Scientist: The target is an anti-sigma factor antagonist from an Ignavibacteriales bacterium.

Target sequence: MHSDLLFDLEEFMTDVVDGIPTLTINIKYPSFKDINEFKNSLNNILCDYNKIIIDFSNCDFIDSVILGAVVIAHKQLQKQGGGILTITSPGKMRFLFGQTGIDRVIMNYDTKAEALESIRV

Starting nanobody, numbered sequentially along the chain: EVQLLESGGGLVQPGGSLRLSCAASGRISNNYLLAWFRQAPGKERELVSEIVGDIPLYYADSVKGRFTISRDNSKNTLYLQMNSLKPEDTAVYYCNAFRVVGGRPSDYWGQGTLVTVSS

Co-folded model of the target and the binder:
């Protein structure tokens, strides 16, 4: 049986741990239809932060429109001494990041704890 | 630079088939995320299917089992085989190619090809 939590999750959730915001994407297939809300959520966080974790671990894949927005935002944050870190599950998302070259530009981690630890160092 | 040109659209009866092609002018390697999007009149553009390398990653629920995405690297071409077409499949279909080079997104779109499914 499905958990009621799966039907109650907000599509874009934000929390802050150790002063580092995480944007969690609770959409299985984020795509062109989600770009405006994704950008709005991201920009709201970036008003106050120059480092952010984007957690894609609940996503099976994403399209080029979302990926492009992430890369552009990362480049802007790097000009401010910050950047984006990502979390993905093994499988299609990890394969996608590797094949498109994103993982050579934006660091990718298995867990939030690993991403946070990379910032402390 | 990559330029994309879609072809194969047209008028077809419900239940019919079409094969869309997207020819690329520049080299498309296995490191591109390739996709078909569509936009019906009065609706937002939506993702239909996408492929990386030779591995399809996604089909919209409305087209699963009827549409097949594929590519031919030797012809530098992306395909969409559309079977059992329905009036709801009527849309302009767009080809898309994406990758990251030098920390910058390279995101290319075709001009689109119209598919009309009507009796």
């Amino acid at each position: 049986m499905h958990s009621d939590l799966l039907f109650d999750l907000e599509e874009f959730m934000t929390d802050v741990v150790d002063g580092i915001p995480t944007l969690t994407i609770n959409i299985k297939y984020p795509s062109f239809k989600d770009i405006n809300e994704f950008k709005n959520s991201l920009n709201n966080i970036l008003c106050d932060y120059n480092k952010i974790i984007i957690d894609f671990s609940n996503c099976d894949f994403i399209d080029s429109v979302i990926l492009g927005a992430v890369v552009i935002a990362h480049k802007q944050l790097q000009k401010q001494g910050g950047g984006i870190l990502t979390i993905t599950s093994p499988g299609k998302m990890r394969f996608l990041f590797g094949q498109t070259g994103i993982d050579r530009v934006i660091m990718n981690y298995d867990t939030k704890a690993e991403a946070l630890e990379s910032i402390r160092v | 630079e990559v330029q994309l040109l879609e072809s194969g659209g047209g008028l077809v009866q419900p239940g019919g088939s079409l094969r869309l092609s997207c020819a690329a002018s520049g080299r498309i390697s296995n490191n591109y995320l390739l996709a078909w999007f569509r936009q019906a009149p009065g609706k937002e553009r939506e993702l239909v299917s996408e492929i990386v390398g030779d591995i399809p990653l996604y089909y919209a629920d409305s087209v699963k089992g009827r549409f097949t995405i594929s590519r031919d690297n030797s012809k530098n071409t992306l395909y969409l085989q559309m079977n059992s077409l329905k009036p709801e499949d009527t849309a302009v279909y767009y080809c898309n190619a994406f990758r990251v080079v030098g920390g910058r997104p390279s995101d290319y779109w075709g001009q689109g090809t119209l598919v009309t499914v009507s009796s």

The structures and the effects on binding discussed here all come from computation, with nothing measured experimentally.

The first candidate is R104S, in the binder's CDR3, where the arginine only grazes target V71 and K75. What happens?

Colleague: It comes out ahead in the prediction and becomes the parent sequence. The serine forms a hydrogen bond with target K75. Removing a positive charge from beside that lysine may also help.

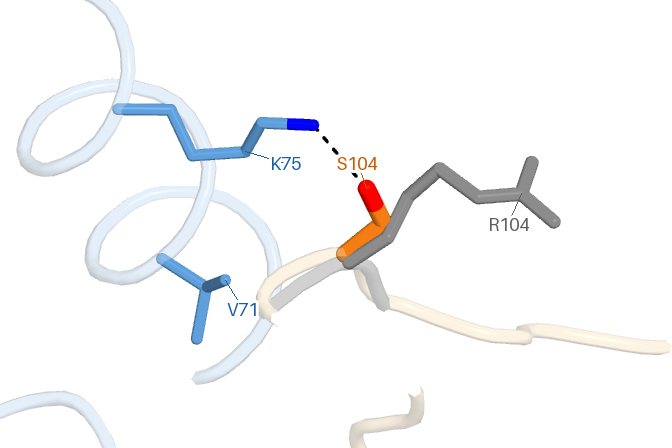
Binder R104S near target V71 and K75, with the old side chain in gray, the new one in orange and target residues in blue. Dashes in these pictures mark polar contacts in a single prediction; the description keeps to bonds found in a majority of the models.

Scientist: What about R99T+S104L in CDR3? Binder R99 has marginal contact with target T100, and S104 makes that bond to K75.

Colleague: The pair is predicted to be strongly deleterious. The threonine just brushes target F95, and the leucine finds no stable partner. Binder V100 also loses its backbone hydrogen bond to target T100 and its packing against I102. The loop seems to sit less well, though either mutation could be responsible.

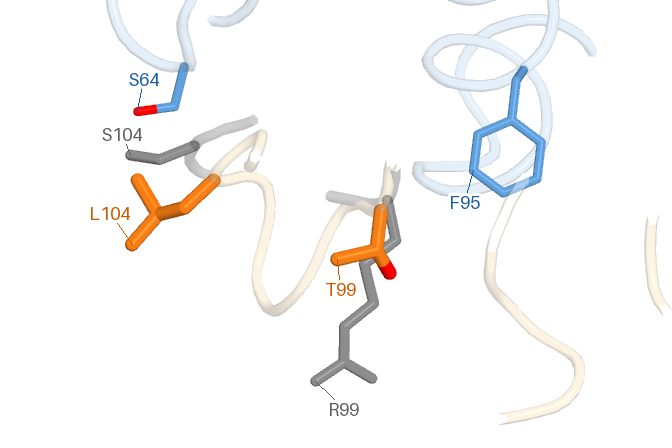
R99T+S104L with target S64 and F95, the parent binder overlaid on the new pose.

Scientist: Take L33V+F98I. Binder L33, in CDR1, rests against target S64 and L96, while F98, in CDR3, lies on S64, L67 and G68.

Colleague: This falls far behind in the prediction. No reliable binding arrangement emerges, so there are no new contacts to interpret. Both replacements branch close to the backbone and have less reach, which might spoil the fit.

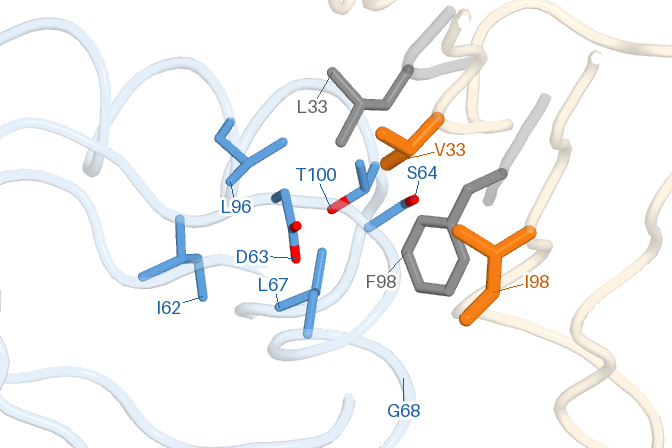
L33V+F98I with target residues including S64, L67, G68 and L96.

Scientist: How does Y58V+D107L fare? Binder Y58, in CDR2, meets target Y29 and F61, and D107, in CDR3, hardly reaches S64.

Colleague: It is predicted to be beneficial, and both mutations enter the parent sequence. The valine keeps only target F61, while the leucine packs against S64. Binder F98 gains target I102, and framework W109 gains F32. Replacing a charged group with a hydrophobic one may help close the interface, but the two contributions cannot be separated.

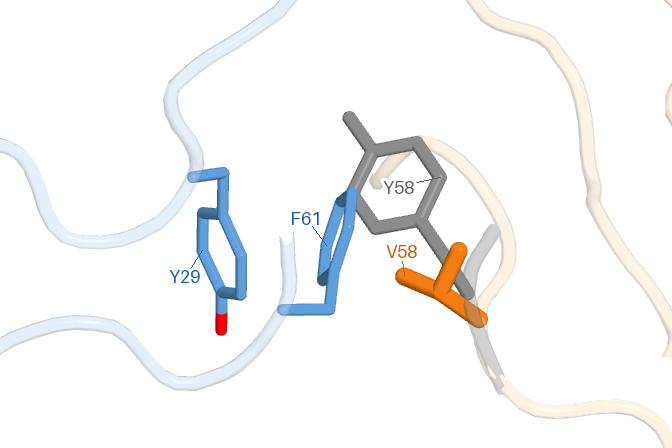
Y58V beside target Y29 and F61.

Scientist: And V52Y+S104V? Binder V52, in CDR2, sits against target F95 and Q99, and S104 bonds to K75.

Colleague: The prediction puts it far behind. The tyrosine keeps both contacts, adds target T100 and hydrogen-bonds to the backbone of Q99. However, binder I55 loses target F95, binder L57 loses L96, and the new valine has no lasting contact. The ring may crowd its CDR2 neighbours off the target, although the change at 104 could also contribute.

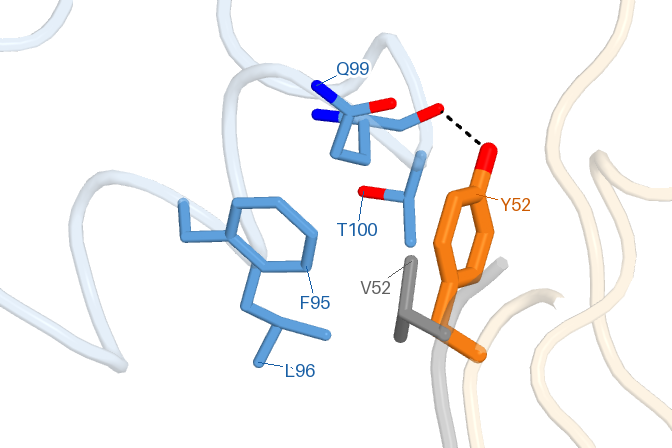
V52Y with target F95, L96, Q99 and T100.

Scientist: Consider I55L+V58L, both in CDR2. Binder I55 touches target F95, and V58 touches F61.

Colleague: The predicted effect is neutral, so the parent sequence stays. L55 keeps target F95, L58 reaches both Y29 and F61, and binder V100 picks up target G101. Similar hydrophobic side chains appear to serve about equally well against these aromatic rings.

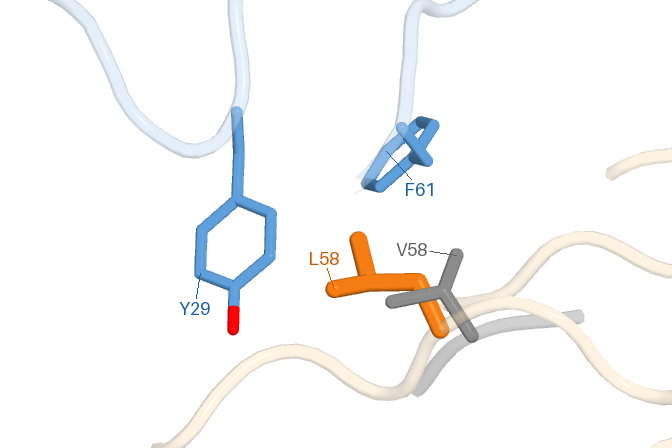
V58L beside target Y29 and F61.

Scientist: What does E50R do? This CDR2 glutamate lies against target F61.

Colleague: It is strongly deleterious in the prediction. The binder adopts a different pose, with the arginine against target T100 and hydrogen-bonded to its backbone. A longer side chain of opposite charge probably cannot be accommodated in the original arrangement.

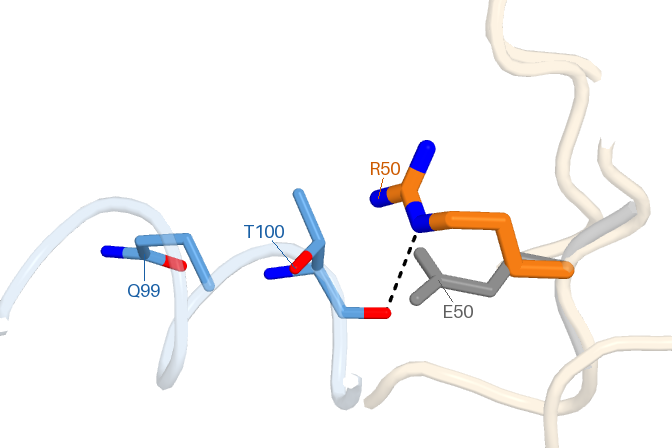
E50R with target Q99 and T100, the parent binder overlaid on the new pose.

Scientist: How about P105V? The proline, in CDR3, rests on target V71 and I72.

Colleague: It comes out level in the prediction and is not kept. Valine preserves both contacts and adds target G68. This helical surface seems to accept a compact hydrophobic residue without needing proline's rigidity.

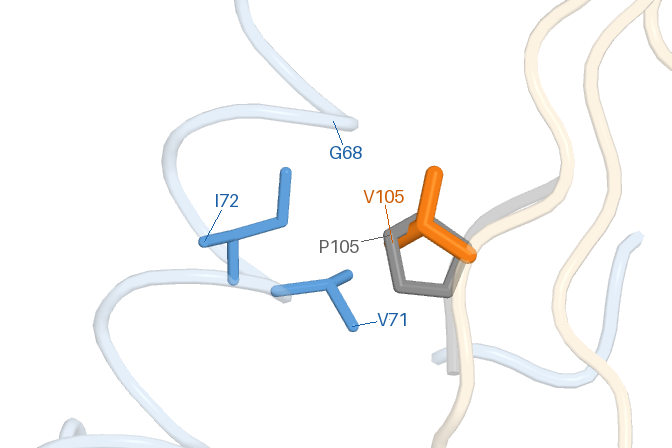
P105V against target G68, V71 and I72.

Scientist: Now F98Y+S104F. Binder F98 contacts target S64, L67, G68, T100 and I102, while S104 bonds to K75.

Colleague: That candidate lands far behind in the prediction, in an altered pose. The tyrosine hydrogen-bonds to the backbone of target I62 and packs against S64, L67, L96 and T100, leaving G68 and I102. Binder F104 has no consistent contact. The hydroxyl's need for a polar partner may pull the ring out of place, but its effect is not isolated.

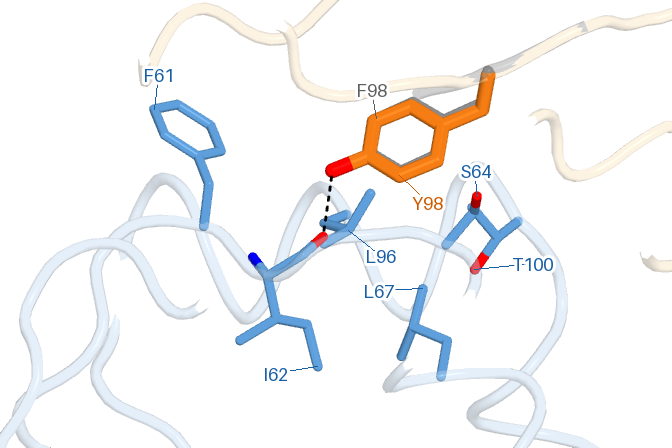
F98Y with target residues including I62, S64, L67 and L96, the parent binder overlaid on the new pose.

Scientist: What about L33A alone, at the binder leucine that touches target S64 and L96?

Colleague: It is predicted to be neutral, and the leucine stays. Alanine only skims target S64, L96 and T100, while binder V100 gains target G101. The leucine's bulk appears dispensable. That points toward F98I in the earlier L33V+F98I result, although valine's branching could matter too.

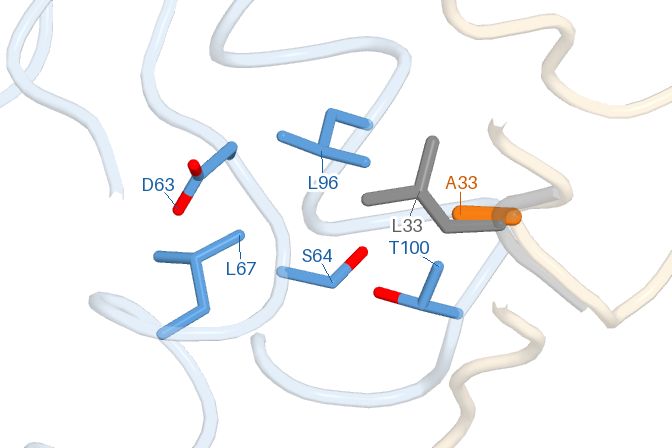
L33A with target residues including S64, L96 and T100.

Scientist: Then V100F+G103Y, in CDR3. Binder V100 packs against target V71 and I102 and shares a backbone hydrogen bond with T100. Binder G103 lightly touches V71, K75 and V105.

Colleague: The pair comes out behind in the prediction. Phenylalanine contacts target V71, I102 and V105, and tyrosine also reaches V105. The backbone bond disappears, as does the bond from binder S104 to target K75. Two added rings may be more than this loop can fit against the surface.

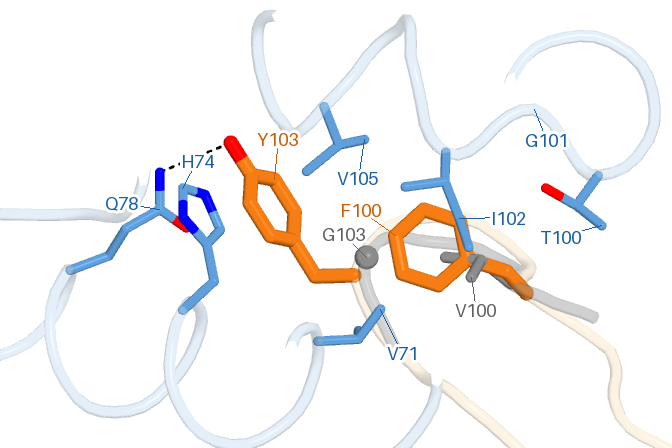
V100F+G103Y with target residues including V71, T100, I102 and V105.

Scientist: Where does V58Y+S104Y land? Binder V58 contacts target F61, and S104 has its bond to K75.

Colleague: Level with the parent sequence in the prediction, so neither is adopted. Y58 regains target Y29 alongside F61, and Y104 packs against K75. Unless the effects cancel, serine's hydrogen bond is replaceable. The result also hints that D107L mattered more than Y58V earlier.

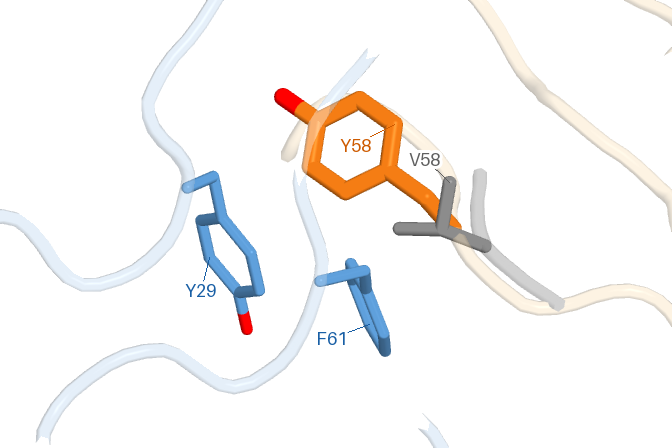
V58Y beside target Y29 and F61.

Scientist: And V100K by itself, replacing the valine that meets target V71, I102 and the T100 backbone?

Colleague: It is predicted to be deleterious. The lysine lies against target G101 and I102, lacks the backbone bond and brings its positive charge near target R104. Other contacts shift: binder S104 loses target K75 while binder G103 bonds to it through the backbone, and binder P105 loses V71. Both length and charge repulsion could count against lysine.

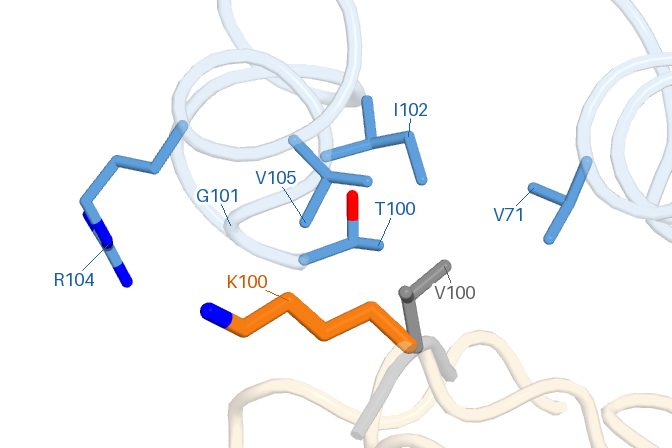
Binder V100K with target residues including G101, I102 and R104.

Scientist: Consider L57Y+V100Y. Binder L57, in CDR2, touches target L96 and hydrogen-bonds through its backbone to K92. V100 has the same contacts with V71, I102 and T100.

Colleague: The prediction places it behind. Y57 keeps the bond, adds another to the backbone of target K92, and packs against F61, K92, F95 and L96. Y100 reaches target V71, K75 and V105 but gives up I102 and the T100 bond, and binder S104 again loses K75. This fits a dislike of bulk at binder position 100, leaving the effect of L57Y uncertain.

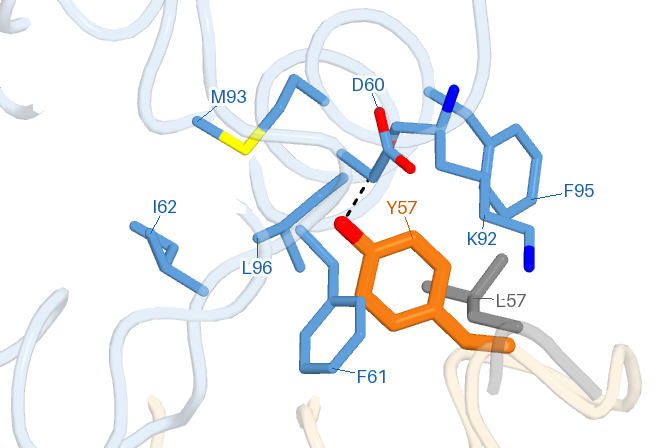
L57Y with target residues including F61, K92, F95 and L96.

Scientist: What of L33G+F98L? Binder L33 touches target S64 and L96, and F98 spans S64, L67, G68, T100 and I102.

Colleague: Together they are neutral in the prediction and are not carried forward. Glycine scarcely contacts target T100, while leucine keeps S64, L67 and G68. Binder N31 gains a hydrogen bond to the backbone of target Q99, binder F37 and E50 gain V65 and S64 respectively, and binder P105 loses I72. An aromatic ring seems unnecessary at 98, at least with glycine at 33.

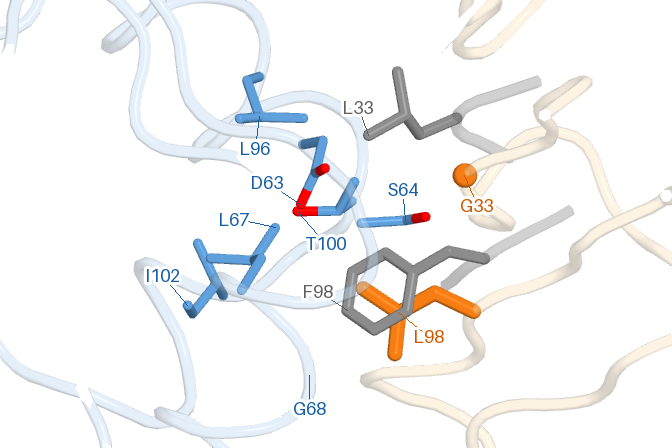
L33G+F98L with target residues including S64, L67, G68 and T100.

Scientist: How does E50Y+G103Y do? Binder E50 lies against target F61, and G103 grazes V71, K75 and V105.

Colleague: It is predicted to be strongly deleterious. Y50 still contacts target F61, and Y103 packs against V105, so the contacts do not explain the drop. Since E50R also falls far behind, losing the glutamate is a plausible cause, but G103Y has appeared in another unfavorable pair too.

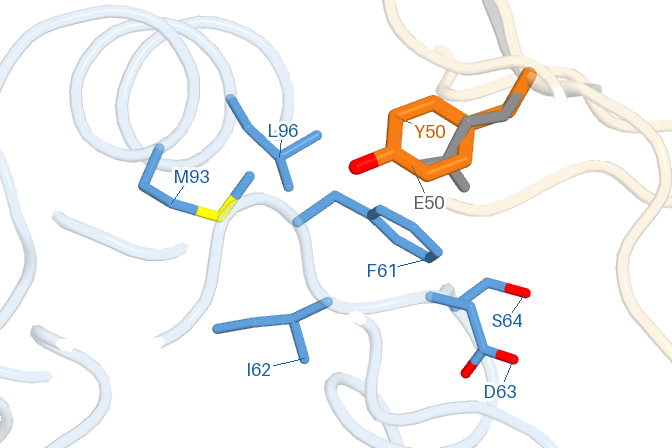
E50Y with target residues including F61, D63 and S64.

Scientist: And V58H+V100A? Binder V58 touches target F61, while V100 contacts V71 and I102 and bonds to the T100 backbone.

Colleague: This comes out ahead in the prediction, and both mutations join the parent sequence. Histidine contacts target Y29 and F61, while alanine keeps only I102. Binder N31 gains target T100, binder F37 gains V65, and binder F98 trades S64 and I102 for V71. The hydrogen bonds from binder positions 100 and 104 both vanish, so their loss alone is unlikely to explain the earlier setbacks. A smaller residue may let CDR3 settle differently, though histidine could share the credit.

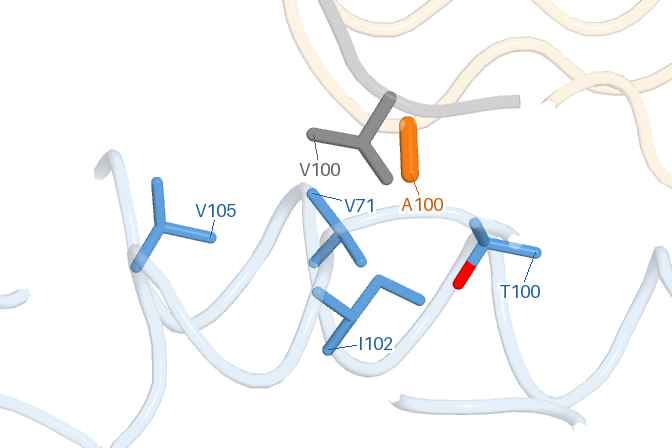
Binder V100A with target V71, T100, I102 and V105.

Scientist: Which design is best overall?

Colleague: That one, which carries Y58H+V100A+R104S+D107L relative to the start. It comes out far ahead of the starting nanobody in the prediction, with a confidently modelled interface.

Final sequence: EVQLLESGGGLVQPGGSLRLSCAASGRISNNYLLAWFRQAPGKERELVSEIVGDIPLHYADSVKGRFTISRDNSKNTLYLQMNSLKPEDTAVYYCNAFRAVGGSPSLYWGQGTLVTVSS

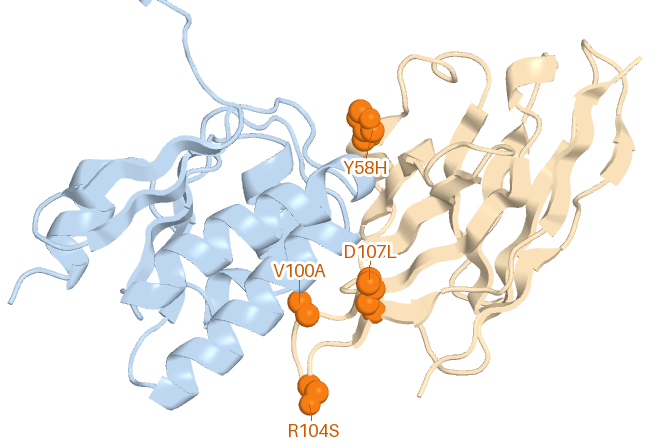
The whole final complex, with the target in pale blue, the binder in pale orange and side chains that differ from the start as orange spheres.

Scientist: What does this target want from a binder?

Colleague: The predictions favor hydrophobic coverage of its helices, supported by a few polar contacts. In CDR3, binder F98 covers target L67, G68 and V71, with leucine tolerated alongside L33G. Proline or valine at binder 105 suits target V71 and I72, a small residue at 100 suits I102, and L107 lies against S64. Serine is favored over arginine at binder 104, although its hydrogen bond appears optional.

In CDR2, binder V52, I55 and L57 supply aliphatic packing around target F95 and L96. Binder 58 accepts several side chains beside target Y29 and F61, with histidine in the best design. Binder E50 is worth retaining, and both it and N96 hydrogen-bond to target S64 in the final model. Framework F37, R45, L47 and W109 cover target F32, F61, D63 and V65, though their importance is untested. Binder 33 can be small.

The predictions argue against arginine at binder 50 and lysine at 100. On the weaker evidence of paired mutations, they also discourage aromatic rings at 50, 52, 100 and 103, threonine at 99, isoleucine or tyrosine at 98, and leucine, valine or phenylalanine at 104. Above all, they favor side chains that fit without displacing their neighbours, even when a larger residue would make more contacts.